# A minibinder against 2-amino-4-hydroxy-6-hydroxymethyldihydropteridine pyrophosphokinase

A binder at this site had to cover leucines, prolines and other nonpolar side chains while also accommodating the arginines, histidines, asparagines and exposed loop backbone among them. The target was 2-amino-4-hydroxy-6-hydroxymethyldihydropteridine pyrophosphokinase, a folate-pathway enzyme, from an unclassified Bacteroidota organism. All structures and binding effects described here were predicted by computation, and none was measured.

Target sequence: MERVCLMLGSNLGDRNYLISKAIVLIEEQVGVNLKTSSIFLTAPWGTNNPLPYLNLALSLSTDKNAEEVLNQILSIEKELGRSRDGSLNAPRTIDIDIIFYGKQILNTAKLTLPHPRMHLRRFVLQPLSEIEPDFMHPVLNLSVAELLNNCNDNLAVSLLEISS

Starting minibinder, 91 residues: NILEELLKELEKVFRKAIKKGDPEEALEAMTKELYKQHAKMVEKKEKDMSEEEAEKYDELTRKIYLHLQKNKDEKKILEFFEKMKKEYLGQ

The predicted pose of the binder on its target:
Amino acid sequence: MERVCLMLGSNLGDRNYLISKAIVLIEEQVGVNLKTSSIFLTAPWGTNNPLPYLNLALSLSTDKNAEEVLNQILSIEKELGRSRDGSLNAPRTIDIDIIFYGKQILNTAKLTLPHPRMHLRRFVLQPLSEIEPDFMHPVLNLSVAELLNNCNDNLAVSLLEISS
Amino acid sequence: NILEELLKELEKVFRKAIKKGDPEEALEAMTKELYKQHAKMVEKKEKDMSEEEAEKYDELTRKIYLHLQKNKDEKKILEFFEKMKKEYLGQ
Repeated sequence: MERVCLMLGSNLGDRNYLISKAIVLIEEQVGVNLKTSSIFLTAPWGTNNPLPYLNLALSLSTDKNAEEVLNQILSIEKELGRSRDGSLNAPRTIDIDIIFYGKQILNTAKLTLPHPRMHLRRFVLQPLSEIEPDFMHPVLNLSVAELLNNCNDNLAVSLLEISS
Repeated sequence: NILEELLKELEKVFRKAIKKGDPEEALEAMTKELYKQHAKMVEKKEKDMSEEEAEKYDELTRKIYLHLQKNKDEKKILEFFEKMKKEYLGQ
């Protein structure tokens, strides 16, 4: 089995419910031994949509390969996306990104692992550091905690909910 | 020389990416090139790379990442590449 790190985000609809439902589907369809972070709030980023993102990091163990994990999370996103109300450029309901798949390094048209922007994003590193602070980036040779300490992202990230 | 190839290819990718004017896209392109170069290093390490050479490669990779994370100015980044060539390649 491989240890996988995911980032869940939602900025439309019942965001807490969508994140909670995604966690359930991931446990049913993707893997076992889940760890979940607290939910963090990211201030709205200068767009037409003023809704803030809720972000949660999730880690799990799986016997699925990286492509199978990708296909399954895309299926989950599609299932949860059908409740859109938007008459304008509405925000997406749920996003699930693969941050790490074990120590695998992959750079294909479909999938880049580790995620190529994670080390630039406080909204990724802060939640992930709660559950996997010692996880090593296989190329950068820095832990998640070290990546967070060196992160230069100024986007405000705050705790929405105390860890369950 | 694997350190020379790393610095050469990263500078090449950076120069191409900075012309587009988006620093975040430049950092992403640099990250993807680091992944490509790492695959080459791993293959070479198993064949004929010393532990000392591997440690220098890892050290250089960390310095590049840390510098690019904190500096988005083209002039400072190009000066950094020249500094690394001098320090690691004697140029």

The binder met the target through its helices 2 and 3. Each mutant was made from the working design, meaning the best design up to that point, and compared with it.

## The middle of helix 2

T31S lowered predicted affinity. The binder's Thr31 had rested against the target's Pro116, and the serine mutant could not be placed on the target with confidence. Serine lacks threonine's methyl group, so a loss of nonpolar contact was a possible cause.

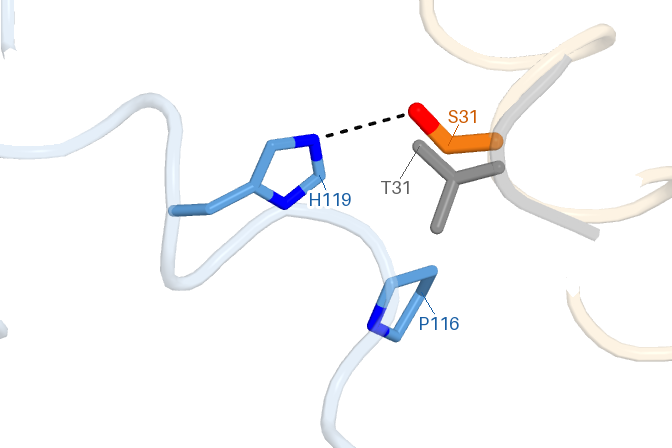
T31S near the target's Pro116 and His119, with the old side chain in gray, the new one in orange and target residues in blue. Only one of the repeated predictions is pictured each time, with dashes for its possible hydrogen bonds; the discussion ignores those that don't recur across predictions.

H38T also scored below the working design. The binder's His38 had lain against the target's Ile105 and Val139. The mutant yielded no reliable model of the complex, leaving it unclear how the smaller side chain would sit there.

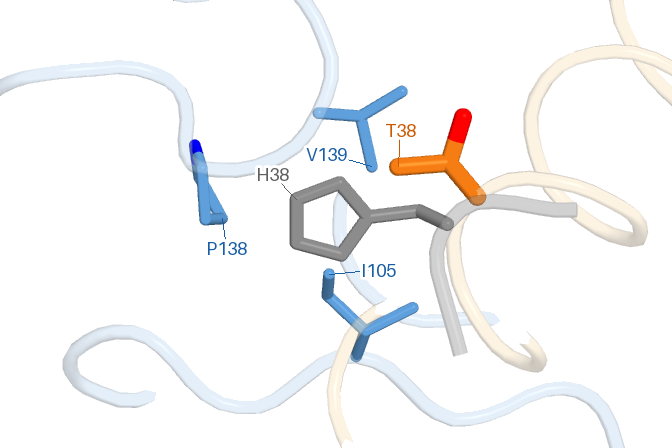
H38T with the target's Ile105, Pro138 and Val139.

With Y35L, predicted affinity fell. The binder's Tyr35 had touched the target's Ile105, Thr112, Leu113, Pro114, His137 and Val139, and had hydrogen-bonded to His137 and the Pro114 backbone. The mutant's binding mode was uncertain, but leucine offers neither a broad ring nor a hydroxyl and probably could not fill both roles.

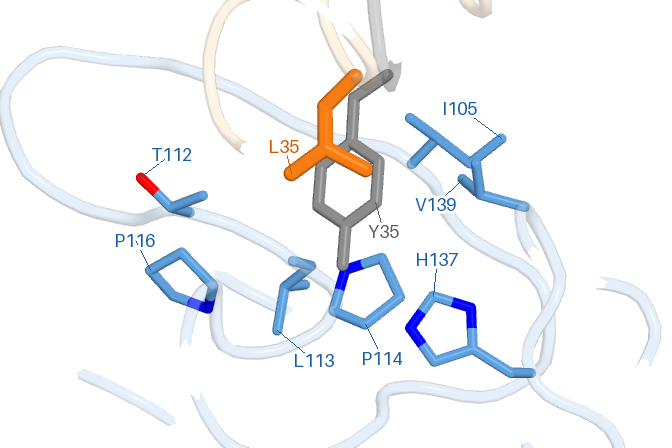
Y35L among the target's Ile105, Thr112, Leu113, Pro114, Pro116, His137 and Val139.

T31M scored below the working design as well, again without a dependable placement. Methionine swapped the compact side chain beside the target's Pro116 for a long, flexible one with no hydroxyl. Taken with the serine result, this suggested a preference for threonine's size and shape.

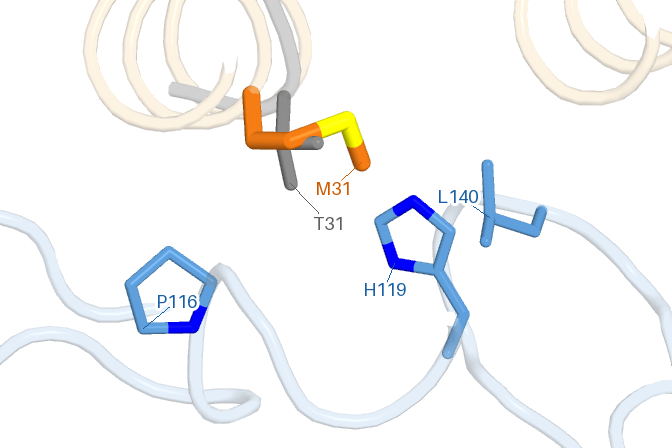
T31M beside the target's Pro116, His119 and Leu140.

## Helix 3 at Asn141

D58R raised predicted affinity and became the working design. The binder's Asp58 had hydrogen-bonded to the target's Asn141, whereas arginine lay against that residue. Farther along the helix, the binder's Gln69 gained a backbone hydrogen bond with the target's Asn152. The longer side chain may have let helix 3 settle more favorably.

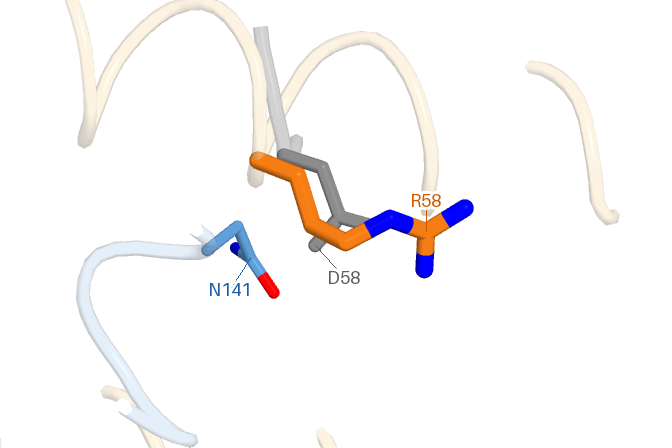
D58R next to the target's Asn141.

## The two ends of the helix 2 interface

Predicted affinity fell with H38Y. Tyrosine put a larger ring where histidine had met the target's Ile105 and Val139. Crowding was plausible, although the modelled complex was too uncertain to show it.

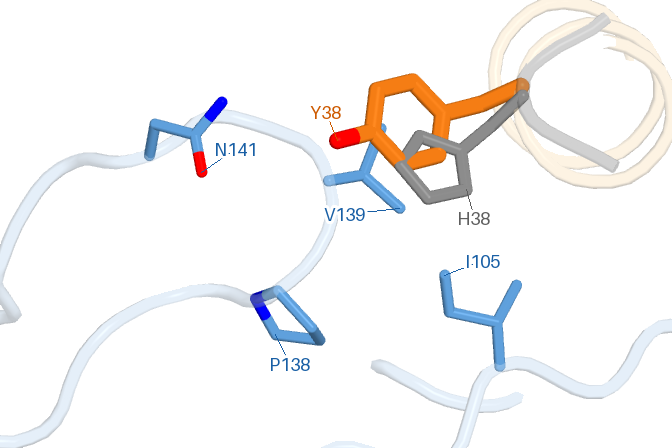
H38Y with the target's Ile105, Pro138, Val139 and Asn141.

E24R scored below the working design. The binder's Glu24 had formed salt bridges with the target's Arg117 and Arg121. No trustworthy arrangement emerged for the mutant, but a positive charge facing these arginines would be expected to turn attraction into repulsion.

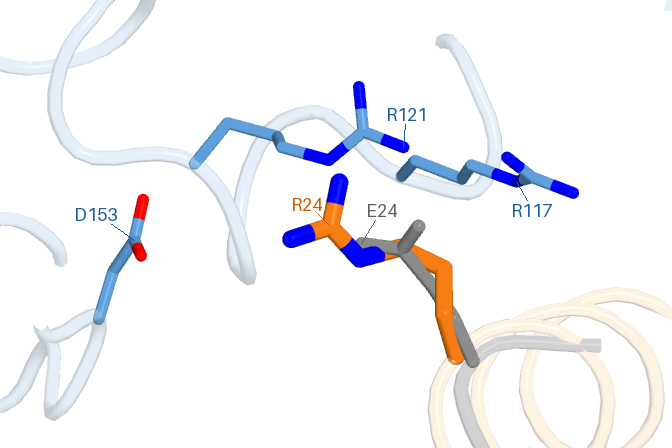
E24R, laid onto the earlier design's pose, near the target's Arg117, Arg121 and Asp153.

H38F brought predicted affinity down. Phenylalanine touched the target's Ile105 and Val139 just as histidine had. Elsewhere, the binder's Gln69 gained contact with the target's Leu120, while Glu24 lost its salt bridge to the target's Arg121. A bulky ring at one end of the interface may have disturbed the other end.

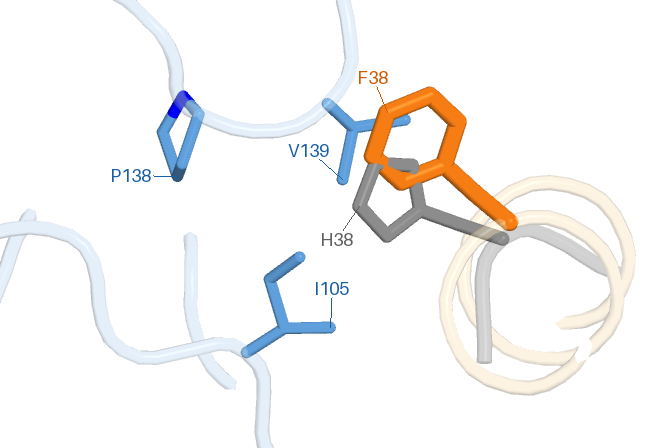
H38F against the target's Ile105, Pro138 and Val139.

H38T, now made with Arg58 present, scored far above the working design and was carried forward. Threonine kept the contacts with the target's Ile105 and Val139. The binder's Leu34 now reached Val139 too, and Tyr35 gained contact with the target's Pro116 and a hydrogen bond to the His115 backbone. The binder's Gln69 lost its hydrogen bond to the target's His119 backbone.

A small, branched side chain seemed to let helix 2 nestle closer. Yet the same mutation had scored below the starting design, so its benefit either depended on Arg58 or had been hidden by the uncertain earlier model.

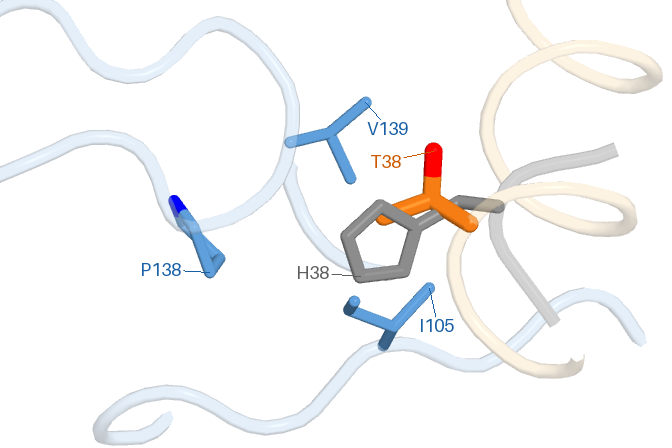
H38T in the Arg58 background, with the target's Ile105, Pro138 and Val139.

## Helix 1

I18A lowered predicted affinity in the D58R/H38T design. Neither isoleucine nor alanine made lasting contact with the target. Even so, the binder's Lys32 lost its backbone hydrogen bond with the target's Asn107 and its contact with Pro116, and the binder's Tyr65 parted from the target's Asn150. Ile18 may have helped support the binding helices.

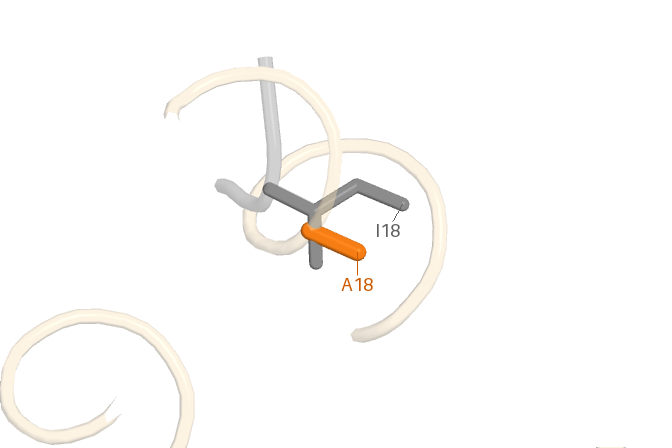
I18A, with no target residue close enough to be drawn.

## Helix 3 at Leu120

Predicted affinity rose with Q69M, which joined the working design. The binder's Gln69 had hydrogen-bonded to the backbone of the target's Asn150. Methionine gave up that bond, kept the backbone hydrogen bond with Asn152 and settled against the target's Leu120. Covering a leucine with a flexible nonpolar chain was apparently worth more than the lost polar contact.

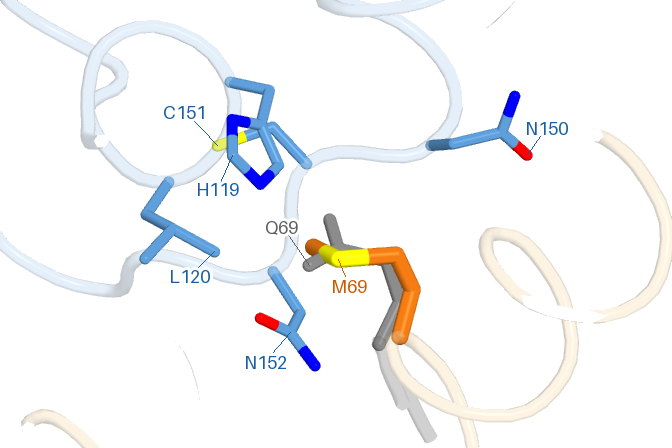
Q69M among the target's His119, Leu120, Asn150, Cys151 and Asn152.

## Contacts at Pro116 and Asn141

T31S scored below the D58R/H38T/Q69M design. Here the binder's Thr31 had touched the target's Pro116 and His119 and hydrogen-bonded to His119. Serine kept that bond and the proline contact, and added a hydrogen bond to the Pro116 backbone, but no longer packed against His119. The binder's Tyr35 also lost its bond to the target's Pro114 backbone, and Arg62 lost contact with the target's Asn141. Threonine's methyl group appeared to matter more than the extra hydrogen bond.

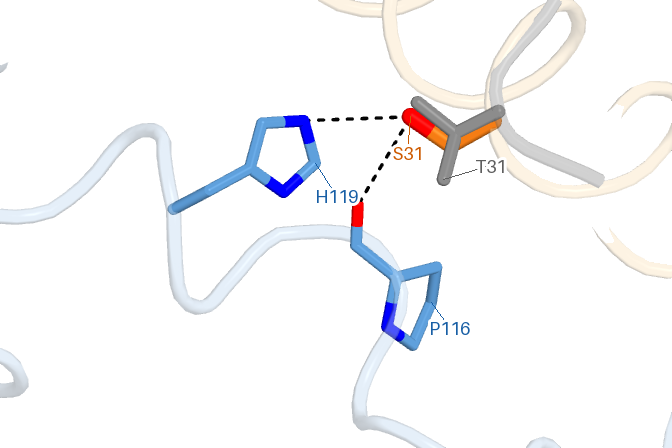
T31S in the D58R/H38T/Q69M background, beside the target's Pro116 and His119.

The reversion R58D made predicted affinity fall sharply. Aspartate touched the target's Asn141 and hydrogen-bonded to it, and the binder's Met69 gained contact with the target's Cys151, while the binder's Arg62 lost Asn141. These changes did not account for so large a drop, but the direction agreed with the earlier preference for arginine.

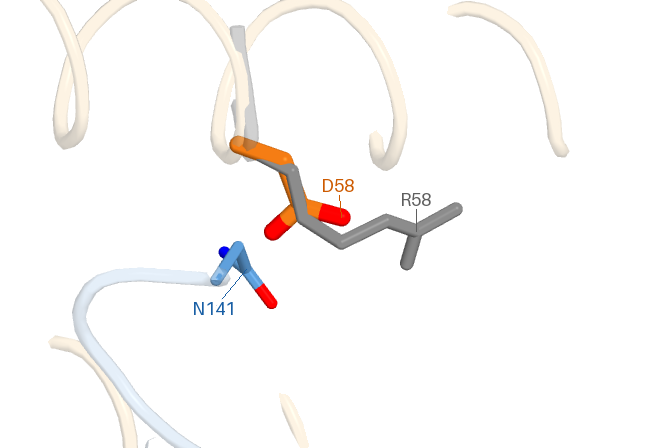
R58D next to the target's Asn141.

## Charged positions on helices 1 and 2

E9K scored below the working design. Position 9 on helix 1 had no persistent target contact with either side chain. The binder's Arg62 gained a hydrogen bond to the target's Asn141 backbone and Leu66 reached the target's Asn150, while Lys32 lost its backbone bond with the target's Asn107. These distant shifts offered no clear explanation.

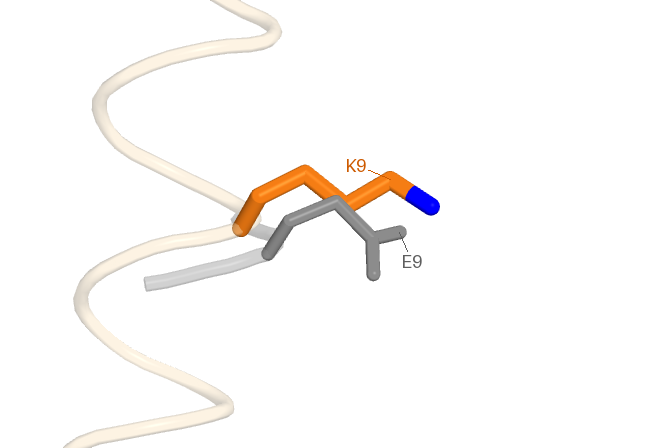
E9K, with no target residue near enough to be shown.

E24Q caused a large fall in predicted affinity. The binder's Glu24 had lain against the target's Arg117 and formed a salt bridge with Arg121, whereas glutamine held no stable target contact. The binder's Glu28, Thr31 and Lys32 also lost interactions with the target's Arg117, Pro116 and Asn107, respectively, although Leu66 gained contact with the target's Leu142. Since glutamine is close to glutamate in size, the negative charge was probably what held this end of helix 2 in place.

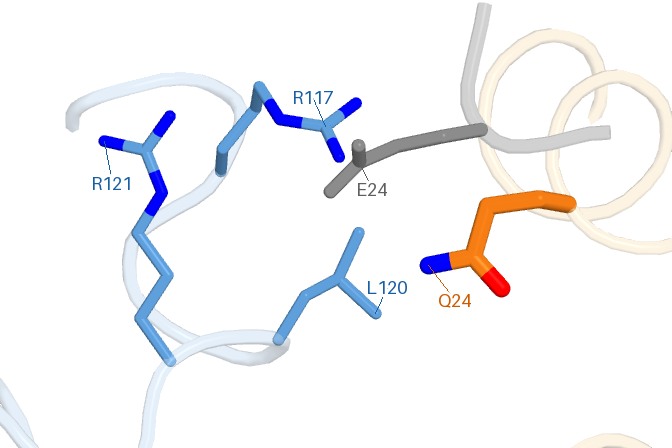
E24Q near the target's Arg117, Leu120 and Arg121.

## The interface as a whole

The best design was D58R/H38T/Q69M. It scored far above the starting design, and its interface was predicted with confidence.

Final sequence: NILEELLKELEKVFRKAIKKGDPEEALEAMTKELYKQTAKMVEKKEKDMSEEEAEKYRELTRKIYLHLMKNKDEKKILEFFEKMKKEYLGQ

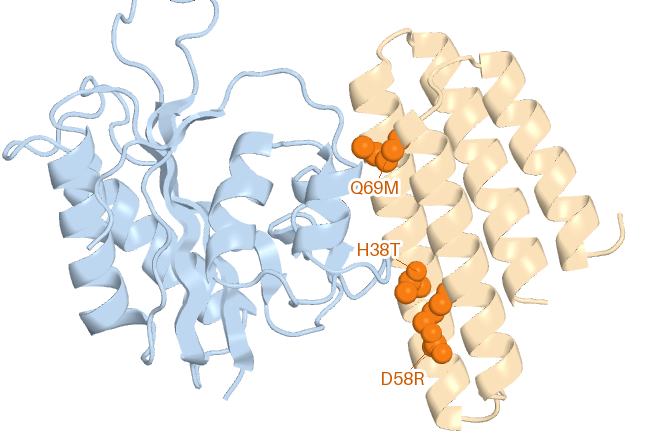
The final complex, with the target in pale blue, the binder in pale orange and the side chains that differ from the start as orange spheres.

On helix 2, the predictions favored a negative charge at position 24 facing the target's Arg117 and Arg121, and threonine at 31 against Pro116 and His119. They favored tyrosine at 35, combining broad packing with hydrogen bonds to the target's backbone and His137. At 38, beside the target's Ile105 and Val139, compact threonine did best once Arg58 was present.

On helix 3, they favored arginine at 58 alongside the target's Asn141 and nonpolar methionine at 69 on Leu120. The binder's Leu27, Glu28 and Tyr65 also contributed contacts in the model, but were never varied.

The predictions argued against neutralizing or reversing the charge at 24, shrinking or lengthening Thr31, replacing Tyr35 with leucine, placing large aromatic rings at 38 and returning to aspartate at 58. They also favored keeping Glu9 and Ile18, although neither steadily touched the target.